Researcher: The target is a type II toxin-antitoxin system VapC family toxin from unclassified Adlercreutzia: MKVLLDTNVLVDLWSDTDDFEYSYRAFDVATYLGFDVCMTALSAQTFVYLLPARKVVSRKETMRIFEKLLDYITVLDVTESDCRTACRNCSGDFEDDLNAWSAYRNGVDIIITRDKADFAKSPVAVMTPQTFVGLYQPTCLEYEMVPF

The starting design is an 85-residue minibinder: MKRRIYKAALKEEEDGGEKTATLHVLFRDDDDDNELVYLRIRQRNPMSRERARRIARAAVEAVARGEEVELDDEAGDVEIEVIRL

In silico complex, binder last:
Amino acid sequence: MKVLLDTNVLVDLWSDTDDFEYSYRAFDVATYLGFDVCMTALSAQTFVYLLPARKVVSRKETMRIFEKLLDYITVLDVTESDCRTACRNCSGDFEDDLNAWSAYRNGVDIIITRDKADFAKSPVAVMTPQTFVGLYQPTCLEYEMVPF
Amino acid sequence: MKRRIYKAALKEEEDGGEKTATLHVLFRDDDDDNELVYLRIRQRNPMSRERARRIARAAVEAVARGEEVELDDEAGDVEIEVIRL
């Protein structure tokens, strides 16, 4: 099964926000089940931009993180045909459309995003991290946020 | 800037009476970068919150020093694998 993580879901893994928990659990559940966890090459560029722009990490640390992330995530290509398809089927957010149509051509089964509305015209099934965890978390796993 | 733990997510898996614990720890390092570390912990019993906090703090200090995590706990053998993400 191929699952694509929206860029912000990946950024959440390094972010001190309330979104950390379910983004982490979605990533960890997908990995545990042996799913092919993906991002597009377009999302890779956005990820590398967002970490230092949001002051999560320095630019140097961003490169280390991204290089390590490549050990766990497949980067999907983005082509001219994806651009043409996204343009023809524009929803008003070309970046999200391009990611969705690239995911479709690459055989992605599920897009995991915090903002389903941004993917309203997606050709691929879309769900939140919380919904994904609810559907796929094995009963043998228990998750808890430890307070500090 | 003191190292500060922001988030720690505990996962426990139970398989035939044996437990494996995993801890993902997000913290702010001395260079003002967020760091995420993954800890795989083999243990006999459910991970208590206090033990999870102790392991998380020890791991953050070990990563900062480039050392291996040491946690002396007579409650059982504890193997800790640290992966910096």

Where do they meet?

Modeller: The binder's first strand pairs with the target's backbone from C140 to V146. Its sheet covers the target's W14, F20 and Y24, and its helix lies against the tail ending at F148. Every structure and binding effect here is computed, not measured. Each step mutates the baseline, meaning the best design so far. Mutated residues are the binder's, and the partners they touch are the target's.

Researcher: Take L to K at position 23 and R to K at 53. L23, in the second strand, grazes V146. R53, in the helix, hydrogen-bonds to P147's backbone and rests on F148. Is predicted binding preserved, improved or reduced?

Modeller: Greatly reduced, with no reliable placement of the binder. Lysine may hold the tail less well, or charge may be unwelcome at 23.

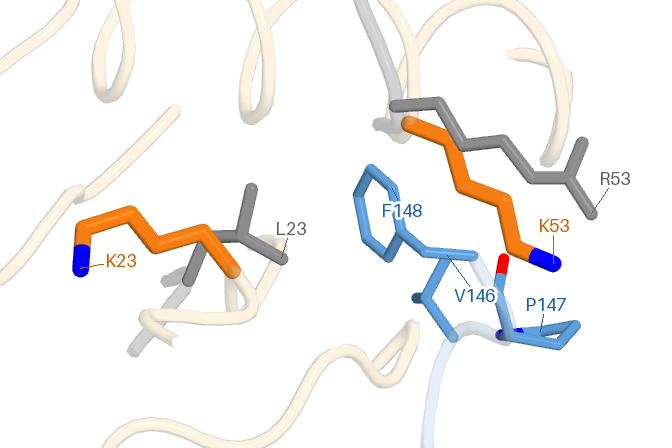
R to K at 53 and L to K at 23, overlaid on the earlier pose by target V146, P147 and F148, with old side chains gray, new ones orange and target residues blue. In every panel, a dashed line is a polar contact in that particular model; a bond that most other predictions lack is treated as absent in the text.

Researcher: Next come E to P at position 14, N to R at 34, A to D at 52 and R to K at 53. E14 pairs with C140's backbone, third-strand N34 bonds to the backbones of W14 and V56, and A52 touches V146. Is predicted binding lost?

Modeller: Yes, it declines steeply, leaving no trustworthy pose. Proline lacks the amide hydrogen used in strand pairing, and aspartate suits valine poorly, but any of the four could be responsible.

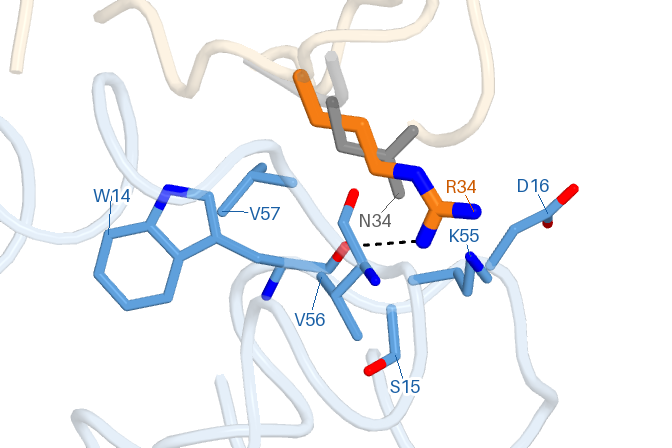
N to R at 34, near target W14 and V56.

Researcher: D33, in the third strand, bonds to S58's backbone and touches V57 and E61, a like charge. Helix residue R49 forms a salt bridge with E144. What happens with D to V at position 33 and R to H at 49?

Modeller: Predicted binding decreases sharply, and the docking is uncertain. Valine cannot make side-chain hydrogen bonds and histidine is mostly neutral, which may outweigh any relief from repulsion.

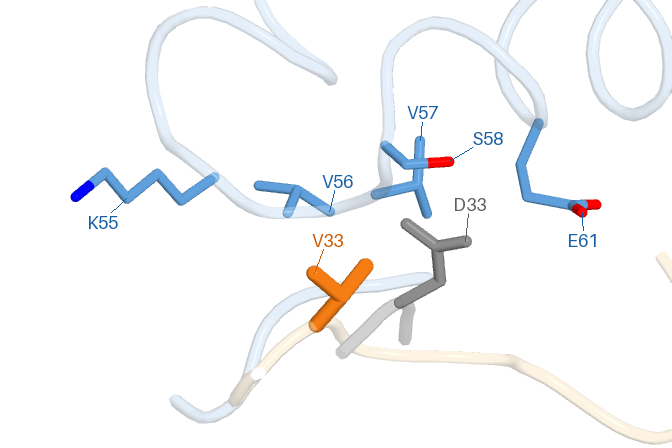
D to V at 33, near target V57, S58 and E61.

Researcher: In the first strand, K11 forms a salt bridge with D28 and touches L141 and Y143, while E13 hydrogen-bonds to Y32 and touches L141. How does K to F at position 11 with E to D at 13 stack up against the baseline?

Modeller: Far behind in the prediction, without a dependable pose. Phenylalanine cannot pair with D28's charge, and aspartate may be too short for Y32.

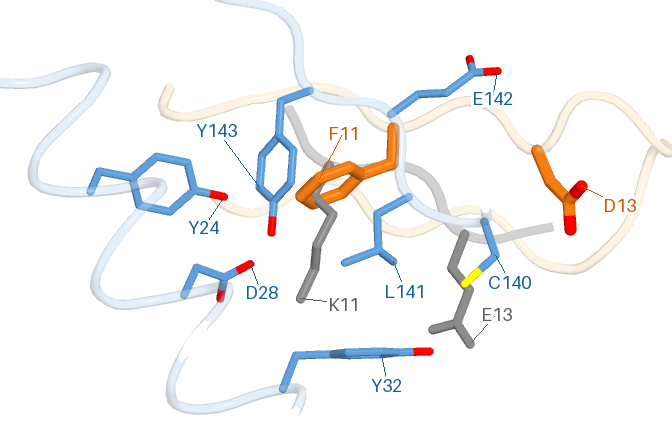
K to F at 11 and E to D at 13, overlaid on the earlier pose by target D28, Y32 and L141.

Researcher: Second-strand L26 sits on W14, S15 and F20, and helix residue R57 on F148. Does predicted binding rise after L to E at position 26 and R to Y at 57?

Modeller: No, it falls a long way, and no convincing complex forms. Burying a carboxylate against aromatic rings is a plausible cost.

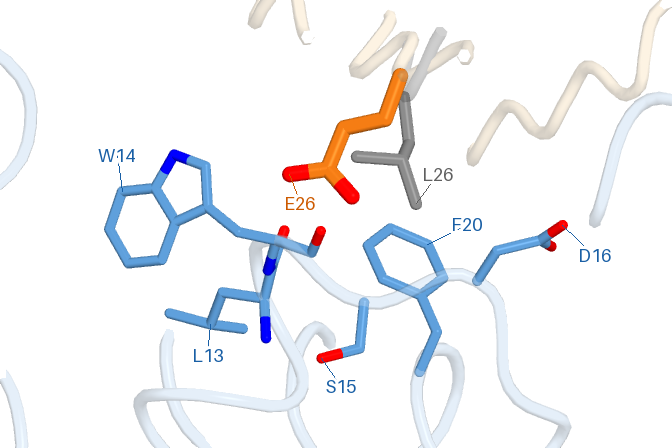
L to E at 26, near target W14, S15 and F20.

Researcher: With L to N at position 26, on that aromatic patch, and D to F at 33, beside S58, would the binder hold more firmly?

Modeller: No, much less firmly, by prediction, and its position is unresolved. Even a neutral polar group may suit the patch badly, though losing D33's hydrogen bond is another candidate.

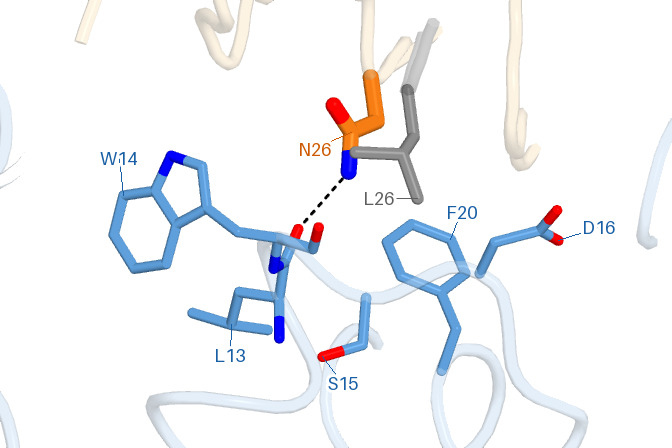
L to N at 26, near target W14 and F20.

Researcher: Consider K to F at position 11, D28's partner, and R to W at 53, the link to P147. Is predicted binding preserved, improved or reduced?

Modeller: Heavily reduced, with no credible pose. Both mutations trade a flexible positive side chain for a bulky ring, probably a poor match near the target's acidic groups.

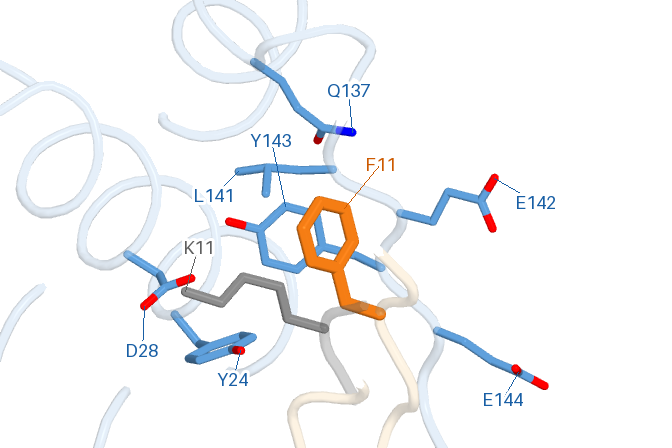
K to F at 11, overlaid on the earlier pose by target D28, L141 and Y143.

Researcher: Second-strand R28 bonds to V56's backbone. At the binder's end, R84 pairs with E61 beside R64, and L85 touches K68 and Y72. Is predicted binding lost with R to M at position 28, R to Y at 53, R to E at 84 and L to Q at 85?

Modeller: Yes, it declines severely, and the arrangement is unclear. Reversing the charge at 84 could repel E61, but several contacts are disturbed at once.

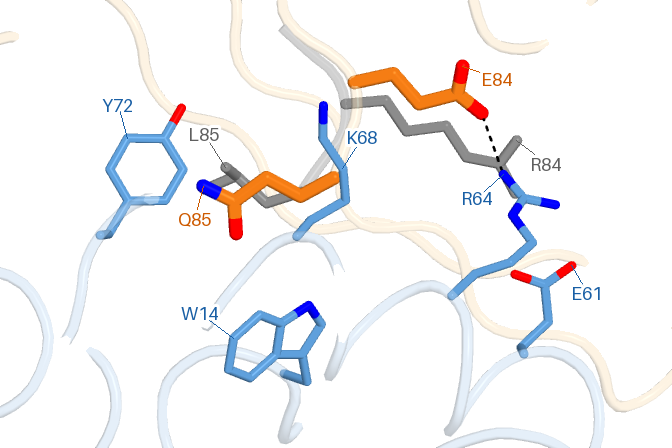
L to Q at 85 and R to E at 84, near target E61, R64, K68 and Y72.

Researcher: Third-strand L36 nestles against L13, W14 and F20. What happens with L to I at position 36, plus E to V at 13, E to R at 14 and R to E at 49, which face Y32, C140 and E144 respectively?

Modeller: Predicted binding decreases greatly, with no secure docking. Glutamate at 49 would confront E144 with a like charge, one possible cause among several.

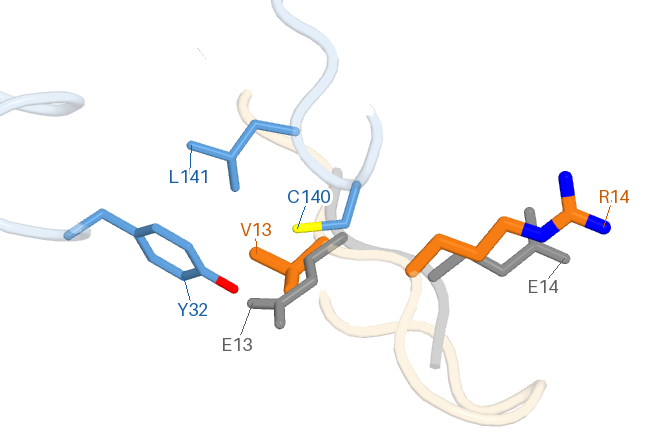
E to V at 13 and E to R at 14, near target Y32, C140 and L141.

Researcher: First-strand Y6 touches D16, and second-strand H24 hydrogen-bonds to the target's Y24. How does Y to K at position 6 with H to P at 24 compare?

Modeller: Behind the baseline, as modelled. K6 gains a salt bridge to D16 and P24 still touches Y24, but the binder's A9 loses Y24 and M145. Proline may distort the sheet.

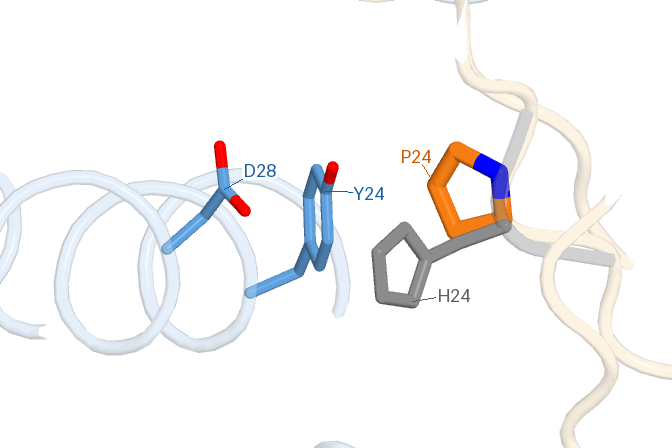
H to P at 24, near target Y24 and D28.

Researcher: In the first strand, A9 touches Y24 and M145, and L10 pairs with E144's backbone. Does predicted binding rise after A to T at position 9, L to V at 10, K to L at 11 and R to G at 53?

Modeller: No, it falls drastically, and the pose is unreliable. Leucine cannot keep the D28 salt bridge and glycine has no side chain to offer the tail, so either may contribute.

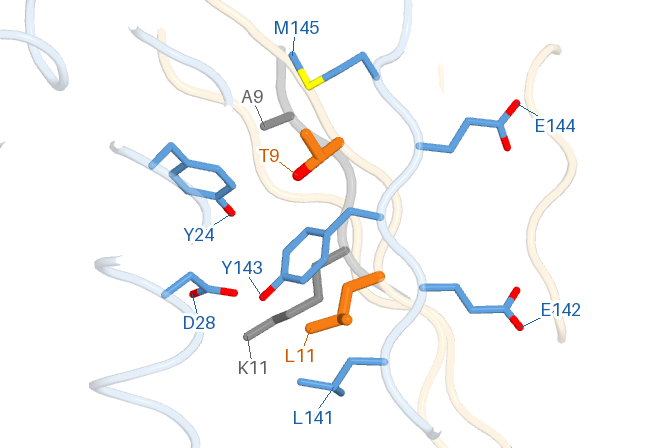
K to L at 11 and A to T at 9, near target Y24, D28 and M145.

Researcher: First-strand K7 forms a salt bridge with D16, bonds to T17's backbone and touches F20 and M145. With K to Y at position 7 and H to N at 24, opposite Y24, would the binder hold more firmly?

Modeller: No, far less firmly in the prediction, with no settled placement. I suspect the loss of lysine, whose hydrocarbon stem and charged tip both have partners, but the mutations aren't separated.

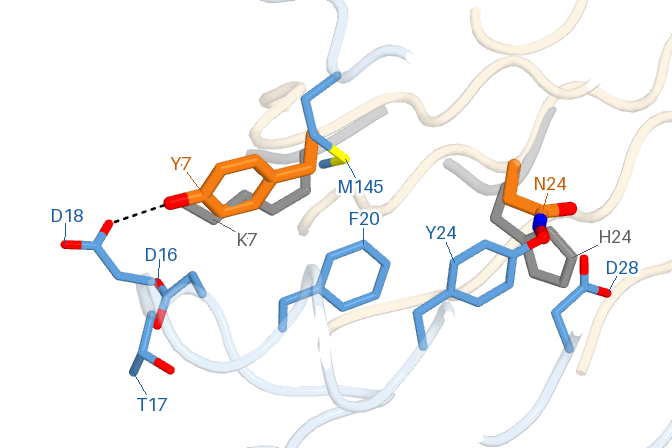
K to Y at 7 and H to N at 24, near target D16, F20 and Y24.

Researcher: Now pair Y to K at position 6, beside D16, with E to V at 13, beside Y32 and L141. Is predicted binding preserved, improved or reduced?

Modeller: Reduced. K6 again bridges to D16, while V13 keeps L141 but loses Y32. The new salt bridge apparently doesn't cover what is given up.

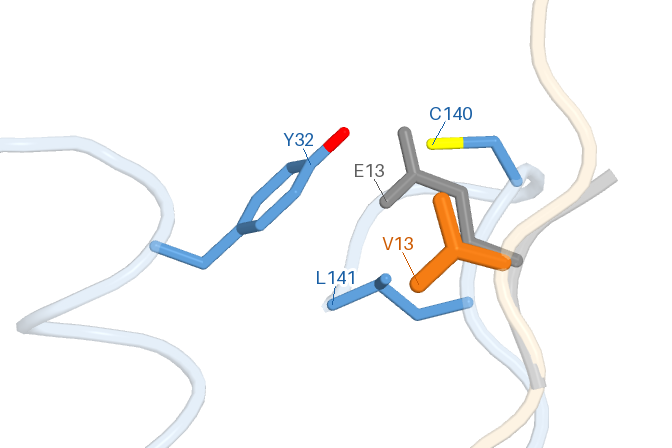
E to V at 13, near target Y32 and L141.

Researcher: First-strand I5 and A8 touch F148, and A8 pairs with V146's backbone. Is predicted binding lost with I to L at position 5 and A to K at 8, plus N to Q at 34 and L to I at 36, both by W14?

Modeller: Yes, it declines dramatically, and no pose is convincing. Lysine may crowd the tail, though the three conservative swaps could also spoil a close fit.

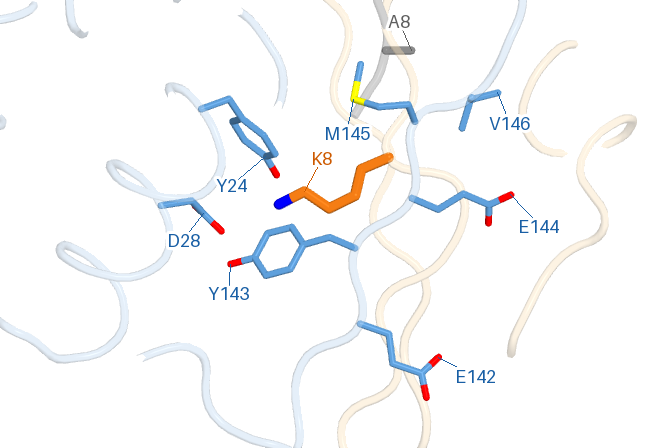
A to K at 8, overlaid on the earlier pose by target M145 and V146.

Researcher: What happens with A to L at position 9 and E to I at 12? A9 touches Y24 and M145, and E12 pairs with E142's backbone, close to its negative charge.

Modeller: Predicted binding increases, and this becomes the baseline. L9 reaches F20 and Y143 as well, while I12 keeps the backbone bond without the repulsion. Fuller hydrophobic packing and charge relief may both help.

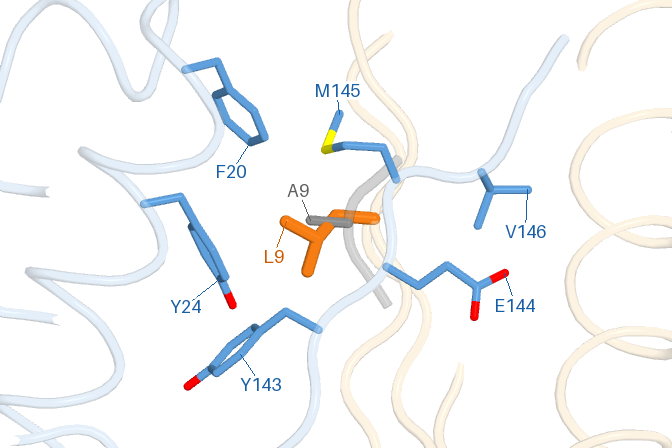
A to L at 9, near target F20, Y24, Y143 and M145.

Researcher: How does Y to K at position 6, K to R at 11, E to A at 13 and E to D at 14 stack up? The old residues touch D16, D28, Y32 and C140, respectively.

Modeller: Behind the baseline in the prediction. R11 keeps the salt bridge and D14 the backbone bond, but A13 scarcely reaches Y32 or L141, and K6 makes no salt bridge. Thinner packing at 13 or losing Y6 could explain it.

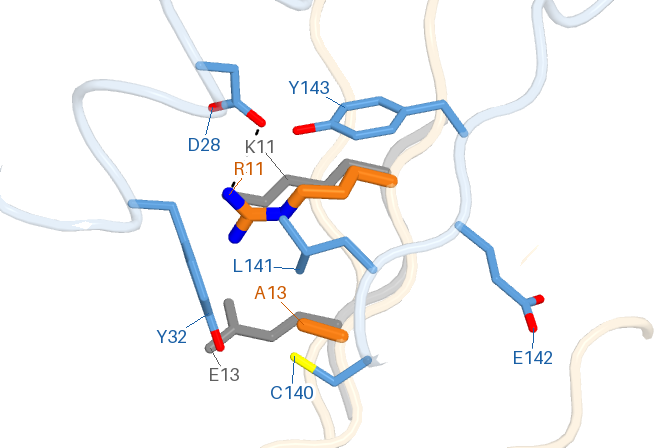
K to R at 11 and E to A at 13, near target D28, Y32 and L141.

Researcher: Does predicted binding rise after K to R at position 11, on D28 and Y143, and H to A at 24, hydrogen-bonded to Y24?

Modeller: Yes, it rises, and both carry forward. R11 keeps the salt bridge and touches L141. A24 still touches Y24, so histidine's hydrogen bond seems dispensable. The binder's L9 loses F20 but gains E21 and R25, perhaps using the freed space.

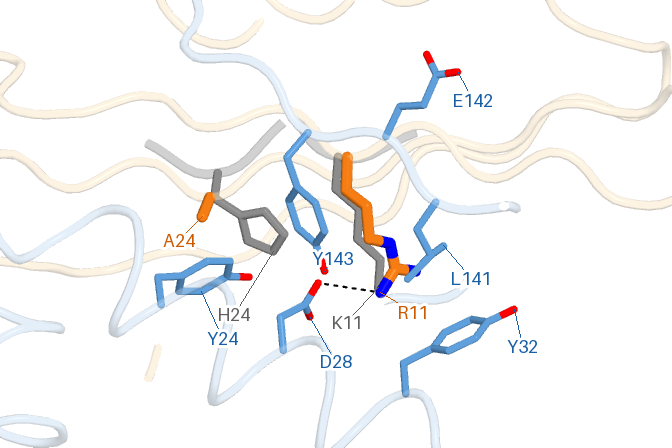
K to R at 11 and H to A at 24, near target Y24, D28 and Y143.

Researcher: Take R to K at position 11, I to V at 12, Y to L at 38 and R to Q at 51. R11 pairs with D28 and I12 with E142's backbone. Third-strand Y38 brushes Y24 and D28, and helix residue R51 has no lasting partner. Would the binder hold more firmly?

Modeller: Yes, more firmly, by prediction, giving a new baseline. K11 and V12 keep those bonds, L38 settles against Y24, and Q51 stays out of contact. Better packing on Y24 is plausible, but isn't isolated.

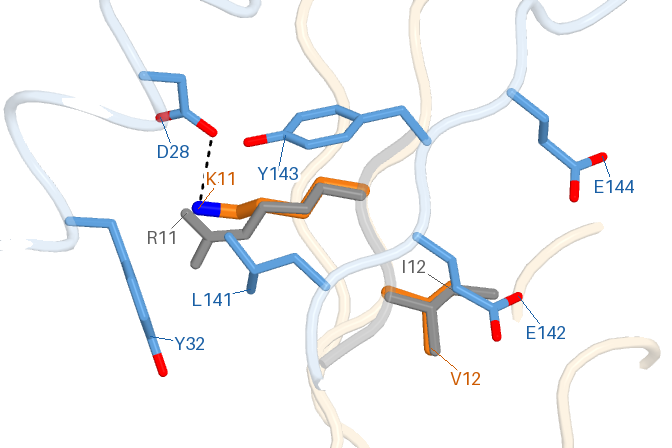
R to K at 11 and I to V at 12, near target D28 and E142.

Researcher: Which design is best overall?

Modeller: That one, predicted to be far better than the start, with a confident interface. It carries L9, V12, A24, L38 and Q51: MKRRIYKALLKVEEDGGEKTATLAVLFRDDDDDNELVLLRIRQRNPMSREQARRIARAAVEAVARGEEVELDDEAGDVEIEVIRL

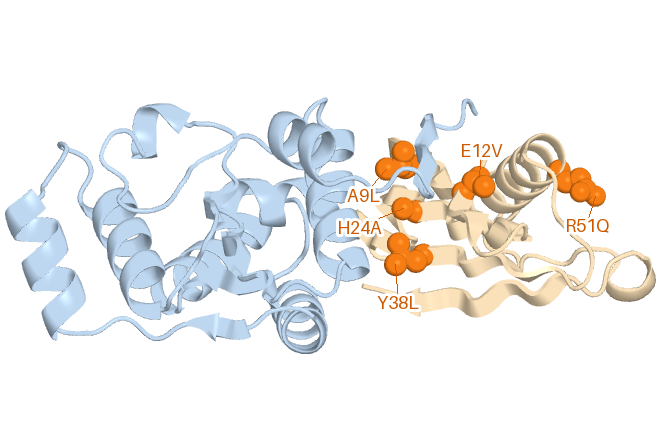
The final complex, with the target pale blue, the binder pale orange and side chains that differ from the start as orange spheres.

Researcher: What does this target want from a binder?

Modeller: The predictions favor an intact edge strand, paired through binder positions 8, 10, 12 and 14. They favor leucines at 9 and 38 and alanine at 24 around the target's Y24, leucines at 26 and 36 on W14 and F20, and an uncharged, branched residue at 12. Positive side chains at 7, 11 and 84 meet D16, D28 and E61, and arginines at 49 and 53 end up paired with E142 and E144. Binder E13, D33 and N34 supply hydrogen bonds.

They disfavor proline in the strands, polar residues at 26, uncharged ones at 7 or 11, shortening E13, and replacing Y6 or R53. Since mutations always come in groups, these preferences are inferences from combinations.